# Side-chain substitutions in a minibinder against a putative zinc protease

The target was a bacterial putative ATP-dependent zinc protease domain-containing protein.

Target sequence: MRPAKPPLPTIGWREWTSLPELGISQVKPKIDTGARSSSLHARHIEIFQRDGSDWVRFEVQPVQRRKEPRIVCEAPVLEQRYVKSSSGHTTRRVVIRTTLELAGQSWAIDLTLASRDQMGFRMLLGREAVRGRFLVDPAKSYLQSQRPKRRLKKKQPKGKKPKEE

Starting binder: ERPVTFREAYEEVRRYAERFPEHFRGLAEFMERFLREGLYGNVDQETLRHILATSRRRARALARAQ

Modelled complex:
């Protein structure tokens, strides 16, 4: 018997990831298979024109329960949607496409920029981002990522070394 | 269309990082780490094309702003 495909790796309901095109080296999404799409909490969302097309500038605070670091990001706008809230108000939603790293894999995902977080989480990964790539264990955390445990609060020493080996 | 290798995509991004470091250094460092750690096989053609298309669009916009 020839195996057709290897089994999908399992991730926990939360994992450490990066968004390298946005300059975000560590962010912890909630993995929510009940949601189709993914979102990123962003502040100061501003659409502007660059080279004849729509771009968006926004600020991300990637560490939960902390105001620092604050990372200013710019990306081309993939899509703008107008959606109704549960209160009946229409809001504009900006969608970007960006590279996600999770569990040593990297692929492009679509992220809706949201002005409010999800129960303290800065990012939500929906089933479009993870289907076909991972199984999700709702009882586990950090199955495929290492939690940063040390030196998150300290700045790099003077004379940074390049990572070129 | 012709497949793009991860190394070819990285070399192009690295050239953008030399010209526009504040916009490309993070991406270039990420790609260099993937090469160094042997993880580039985990990045499919769709993702490589996305990285290149977005990087080219950003670099063109930055060059026109000069």
């Amino acid at each position: 018997m020839r195996p057709a495909k290897p089994p999908l790796p399992t991730i926990g309901w939360r994992e450490w990831t990066s968004l390298p095109e946005l300059g975000i080296s560590q962010v912890k999404p909630k993995i929510d298979t009940g949601a189709r799409s993914s979102s990123l909490h962003a502040r100061h969302i501003e659409i502007f024109q660059r080279d004849g097309s729509d771009w968006v500038r926004f600020e991300v605070q990637p560490v939960q329960r902390r105001k620092e670091p604050r990372i200013v990001c710019e990306a081309p706008v993939l899509e703008q949607r107008y959606v109704k809230s549960s209160s009946g108000h229409t809001t504009r939603r900006v969608v970007i496409r960006t590279t996600l790293e999770l569990a040593g894999q990297s692929w492009a995902i679509d992220l809706t920029l949201a002005s409010r977080d999800q129960m303290g989480f800065r990012m939500l990964l929906g089933r479009e981002a993870v289907r076909g790539r991972f199984l999700v264990d709702p009882a586990k955390s950090y199955l495929q990522s290492q939690r940063p445990k040390r030196r998150l609060k300290k700045k790099q020493p003077k004379g940074k070394k390049p990572k070129e080996e | 269309e012709r497949p793009v290798t991860f190394r070819e995509a990285y070399e192009e991004v690295r050239r953008y990082a030399e010209r526009f470091p504040e916009h490309f250094r993070g991406l270039a460092e990420f790609m260099e780490r993937f090469l160094r750690e042997g993880l580039y096989g985990n990045v499919d053609q769709e993702t490589l094309r996305h990285i290149l298309a977005t990087s080219r669009r950003r670099a063109r916009a930055l060059a026109r702003a000069q």

All structures and binding outcomes here are computed predictions, with no affinity measurements behind them.

## Candidate 1: R33Q

In predicted binding, R33Q made the binder far inferior to the reference, the best design so far and initially the starting sequence. R33, in the binder's second helix, had formed a salt bridge with target E101. Glutamine is shorter and uncharged, and losing that pairing may explain why the candidate could not be placed reliably.

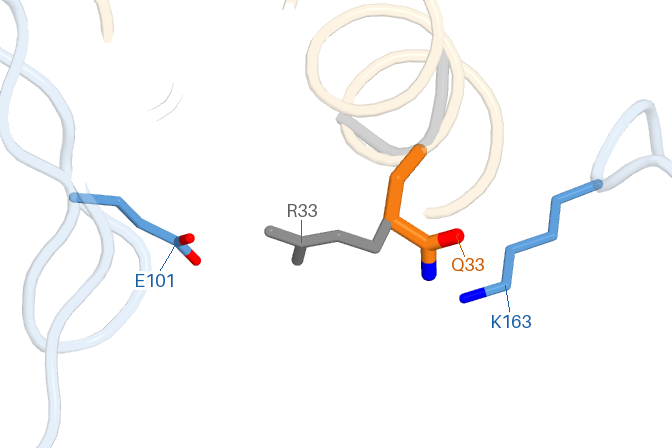
R33Q overlaid on the reference pose near target E101 and K163, with the old side chain gray, the new one orange and target residues blue. The close-ups each come from a single predicted structure, whose polar contacts are dashed; the text counts only contacts that most of the models share.

## Candidate 2: R64Y

In the R64Y variant, the modelled interaction was roughly preserved. R64, near the end of helix 3, had lain against target D51 in a salt bridge, whereas tyrosine made no consistent contact. The bridge apparently contributed little, and the reference was kept.

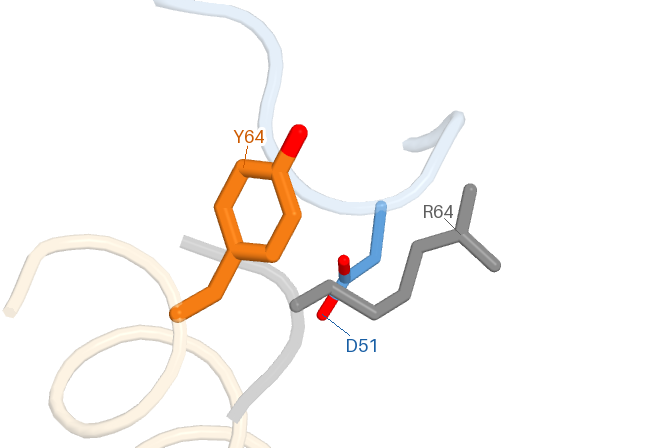
R64Y beside target D51.

## Candidate 3: L39I

After L39I, the binder showed a large loss in predicted affinity. L39, in the loop between helices 2 and 3, had only grazed target G104, too little to explain why no dependable complex emerged. Branching closer to the backbone may have disturbed the loop.

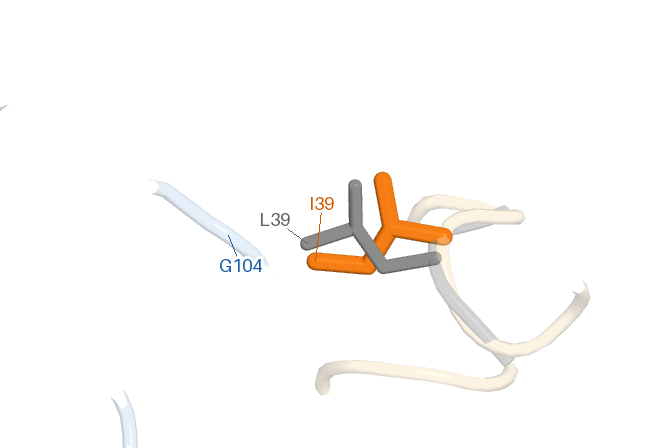
L39I overlaid on the reference pose near target G104.

## Candidate 4: F30Y

The F30Y variant was expected to bind far less tightly than the reference. F30, in helix 2, had rested against target P20 and E101, while the variant's position was uncertain. The added hydroxyl may have been too bulky or polar for this site.

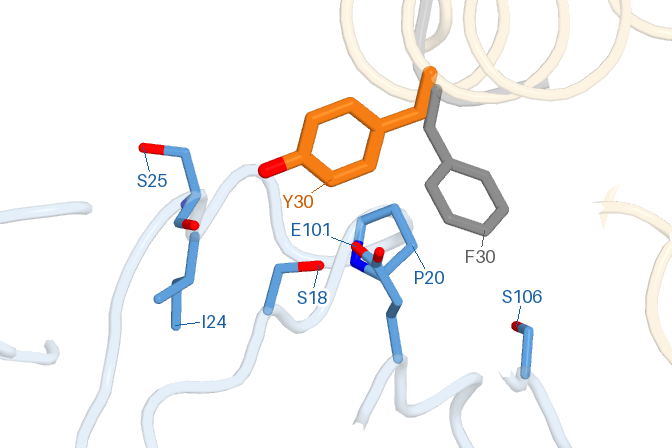
F30Y overlaid on the reference pose, with target P20, E101 and S106.

## Candidate 5: R36T and H50D

For R36T with H50D, computed binding was much lower. R36, in helix 2, had no lasting target contact, but H50, in helix 3, had hydrogen-bonded to target E21 and nestled against E21, R97 and A108. Aspartate could repel E21, although the lack of a credible complex could not be assigned to either substitution alone.

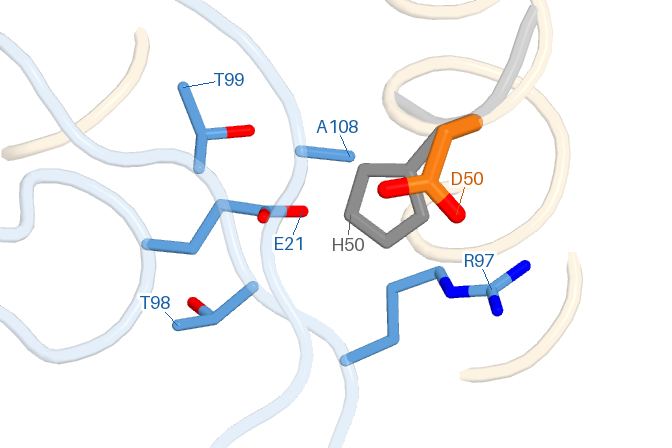
H50D overlaid on the reference pose, with target E21, R97 and A108.

## Candidate 6: R57H

The R57H variant showed poorer predicted binding. In helix 3, R57 had hydrogen-bonded to target S53 and lain across W55 and P76. Histidine kept only the W55 contact, suggesting that arginine's reach mattered.

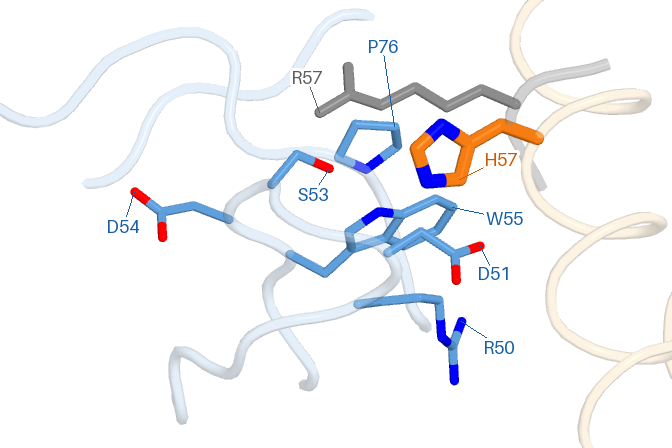
R57H with target S53, W55 and P76.

## Candidate 7: E32T and L39F

Together, E32T and L39F made the binder far inferior to the reference in modelled binding. E32, in helix 2, had no persistent target contact, and L39 only brushed target G104, so the contacts did not explain the failure to find a reliable pose. Threonine's low helix propensity or phenylalanine's bulk could have contributed.

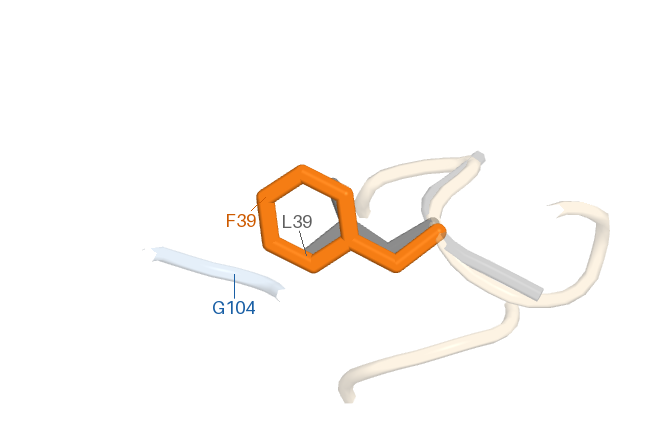
L39F overlaid on the reference pose near target G104.

## Candidate 8: H50S

In the H50S variant, the predicted interaction was greatly weakened, and the binding geometry became uncertain. Serine is probably too short to reproduce histidine's hydrogen bond to target E21 or its packing with R97 and A108. Unlike candidate 5, this isolated position 50 and showed that it was sensitive even without an added negative charge.

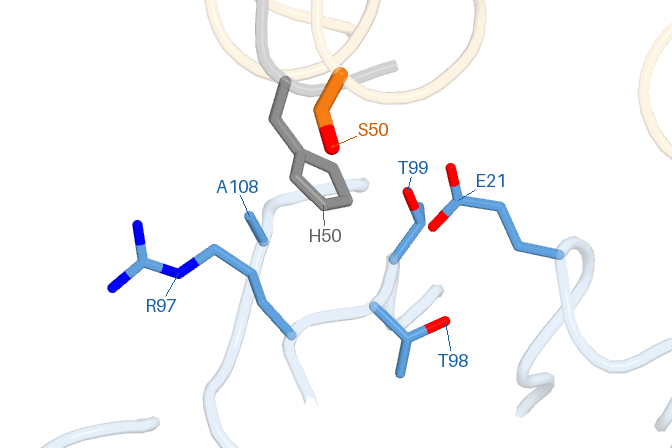
H50S with target E21, R97 and A108.

## Candidate 9: R58G

After R58G, computed affinity fell far below that of the reference. R58 had hydrogen-bonded to the backbone of target E74, and the variant had no well-defined placement. Glycine both removes that side chain and tends to destabilize helices, so the damage may have extended to helix 3 itself.

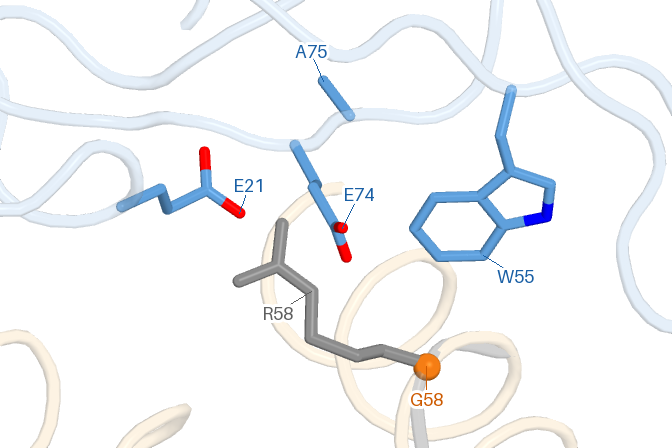
R58G overlaid on the reference pose, with target W55 and E74.

## Candidate 10: V43Q

Taken alone, V43Q was predicted to make binding much less tight. Loop residue V43 had made only marginal contact with target S106, which did not account for the absence of a convincing complex. A small hydrophobic side chain may have helped organize the loop in a way glutamine could not.

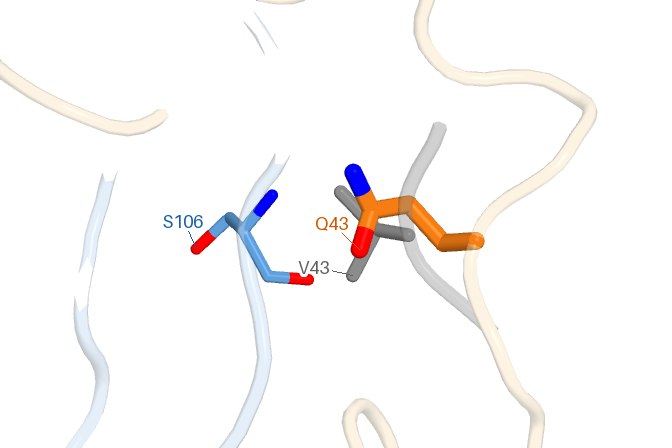
V43Q overlaid on the reference pose near target S106.

## Candidate 11: L27Y

For L27Y, modelled binding was far lower. L27, in helix 2, had fitted against target P20 and E21, but the variant could not be positioned with confidence. As at position 30, tyrosine may have been too large or polar for the surface around P20.

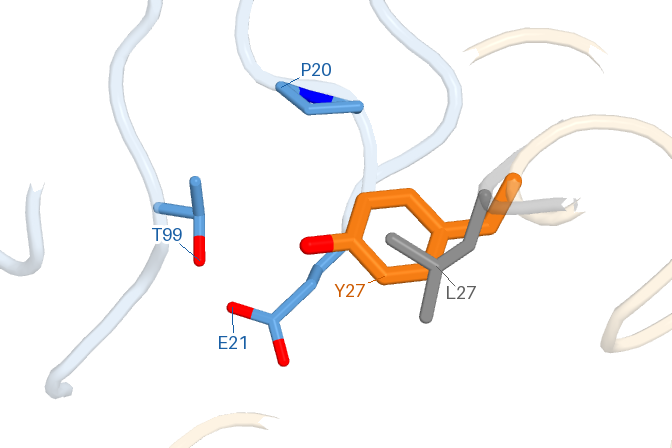
L27Y overlaid on the reference pose, with target P20, E21 and T99.

## Candidate 12: T47N and H50W

The variant combining T47N and H50W showed much poorer predicted binding. T47, in helix 3, had touched target W107 and hydrogen-bonded to the A108 backbone, one turn from the bond between H50 and target E21. No trustworthy complex remained. Asparagine lacks threonine's methyl group and tryptophan could crowd the histidine site, but their effects were inseparable.

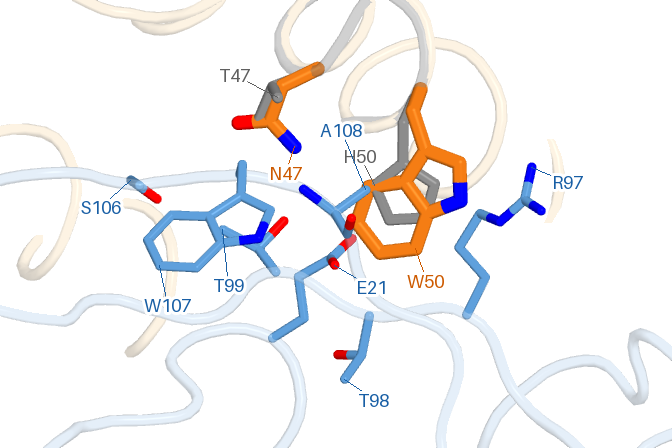
T47N and H50W overlaid on the reference pose, with target E21, R97, W107 and A108.

## Candidate 13: D44W

In computed binding, D44W left the binder far inferior to the reference, with no secure pose. Loop residue D44 had only skimmed target R133, so direct contact explained little. Tryptophan may have been too bulky, and it removed a negative charge near that arginine.

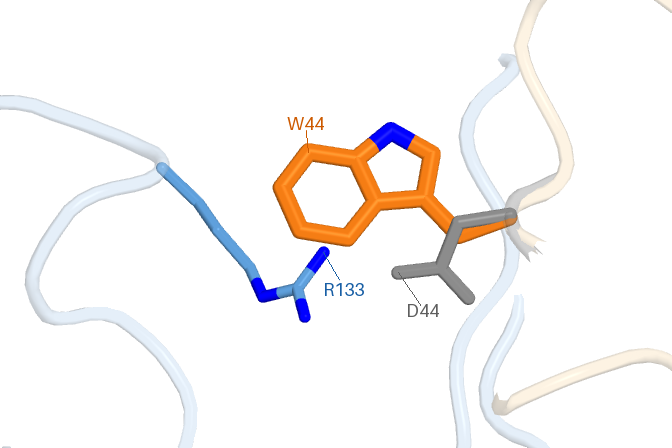
D44W overlaid on the reference pose near target R133.

## Candidate 14: L39T

In the L39T variant, the modelled interaction was severely weakened and the placement unreliable. Leucine's glancing contact with target G104 again offered little explanation. Since every candidate altering L39 had fared badly, its shape may have supported the binder's own structure.

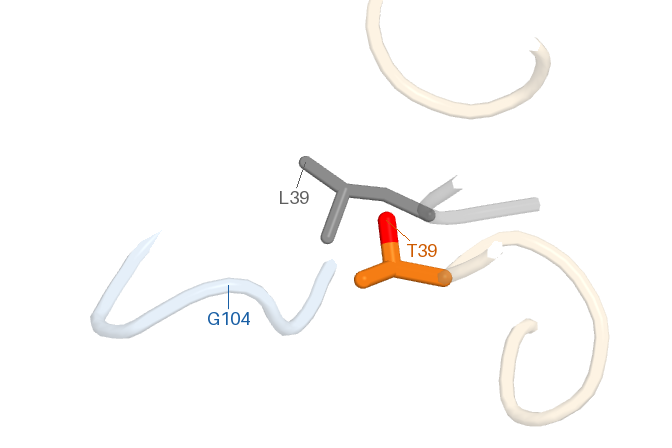
L39T near target G104.

## Candidate 15: T47F

After T47F, the binder showed a steep loss in predicted affinity and no dependable binding geometry. Phenylalanine cannot make threonine's hydrogen bond to the target A108 backbone and needs much more room beside W107. Like candidate 12, this was consistent with a site suited to threonine's compact shape.

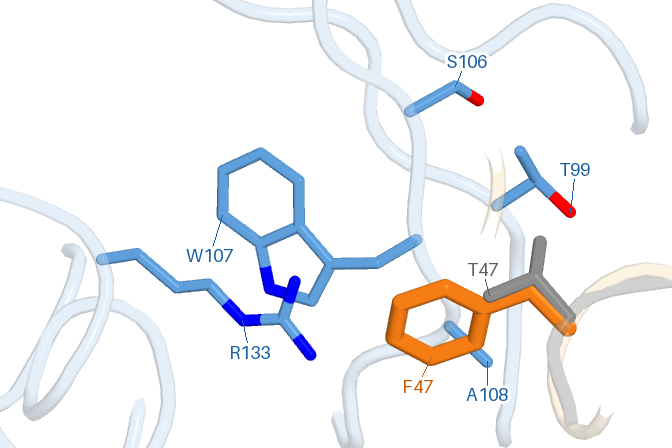
T47F overlaid on the reference pose, with target W107 and A108.

## Candidate 16: L27I and F34Y

The variant carrying L27I and F34Y was expected to bind more tightly than the reference. I27 kept leucine's contacts with target P20 and E21 and added a backbone-to-backbone hydrogen bond with P20. Further along helix 2, F34 had rested against target E101, G104 and S106. Y34 still packed against E101 and S106 and now hydrogen-bonded to both, suggesting that its hydroxyl suited this polar patch.

Elsewhere, binder R60 gained contact with target D51, while binder T47 lost its bond to the A108 backbone. Neither substitution could be credited alone, and both were carried into the new reference.

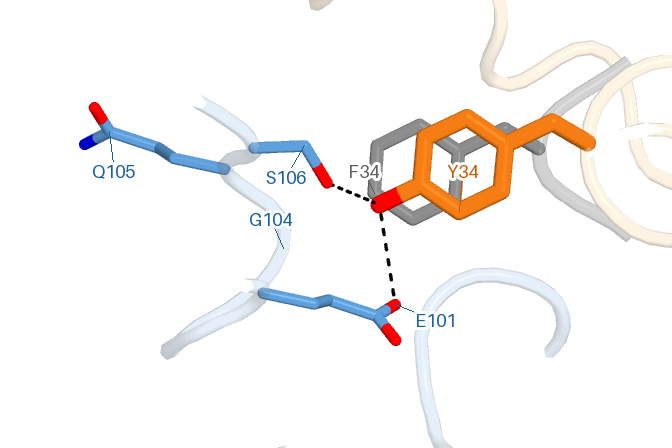
F34Y with target E101, G104, Q105 and S106.

## Candidate 17: F30I

For F30I, predicted binding was higher. Isoleucine touched the same target residues as phenylalanine, P20 and E101. One turn away, binder Y34 gained packing against target G104 and hydrogen bonds to the G104 and Q105 backbones, although the backbone bond from I27 to P20 and the contact of R60 with D51 disappeared.

A smaller hydrophobic residue may have let helix 2 settle more favorably, which also fitted the poor result for F30Y. This candidate became the reference.

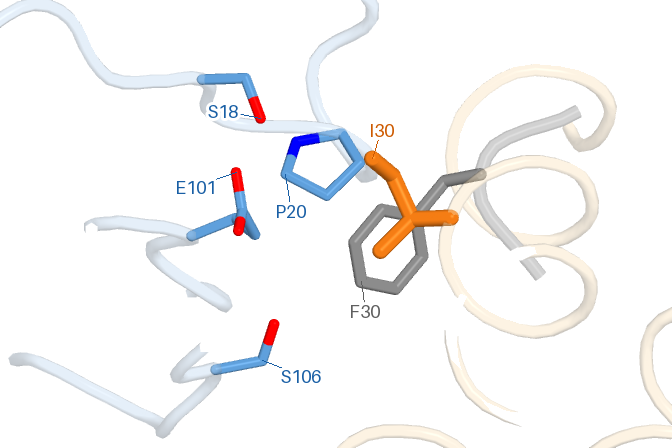
F30I with target S18, P20, E101 and S106.

## Candidate 18: T54N

The T54N variant showed better modelled binding and replaced the reference. T54, in helix 3, had leaned on target P76, whereas N54 hydrogen-bonded to target E21, already a partner of binder H50. An amide is a good donor to a carboxylate, and this bond apparently outweighed losing both the P76 contact and the bond from binder R58 to the target E74 backbone.

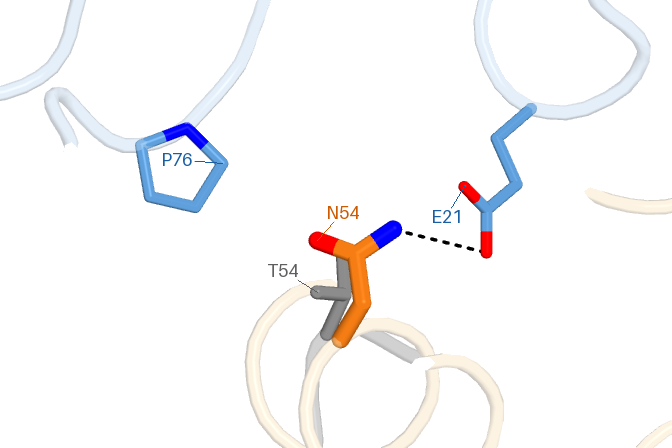
T54N with target E21 and P76.

## What the predictions favor

The best design combined L27I, F30I, F34Y and T54N. It was predicted to bind far better than the starting binder, through a confidently modelled interface.

Final binder: ERPVTFREAYEEVRRYAERFPEHFRGIAEIMERYLREGLYGNVDQETLRHILANSRRRARALARAQ

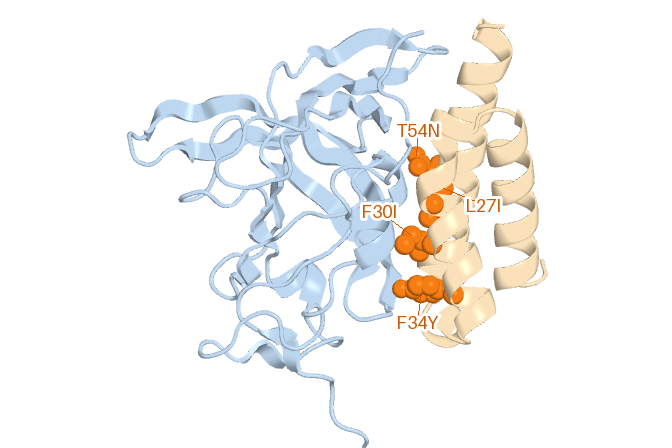
The final complex, with the target pale blue, the binder pale orange and side chains differing from the start shown as orange spheres.

On binder helix 2, the predictions favored compact hydrophobic residues at 27 and 30 against target P20, and disfavored tyrosine at both. Tyrosine instead suited position 34, where it found hydrogen-bond partners in target E101 and the G104–S106 stretch. R33 supplied a positive charge opposite E101.

On helix 3, they favored T47 against target W107, H50 and N54 as hydrogen-bond partners for E21, and a long side chain at 57 spanning W55 and P76. R58 finally lay against W55, and glycine there was disfavored. The salt bridge from R64 to target D51 appeared dispensable.

In the connecting loop, binder N42 bonded to the target G104 backbone and D44 ultimately formed a salt bridge with target R133. The predictions argued against adding bulk at 44 or 47, shrinking H50, or replacing L39 and V43, however slight the target contacts of those two residues appeared.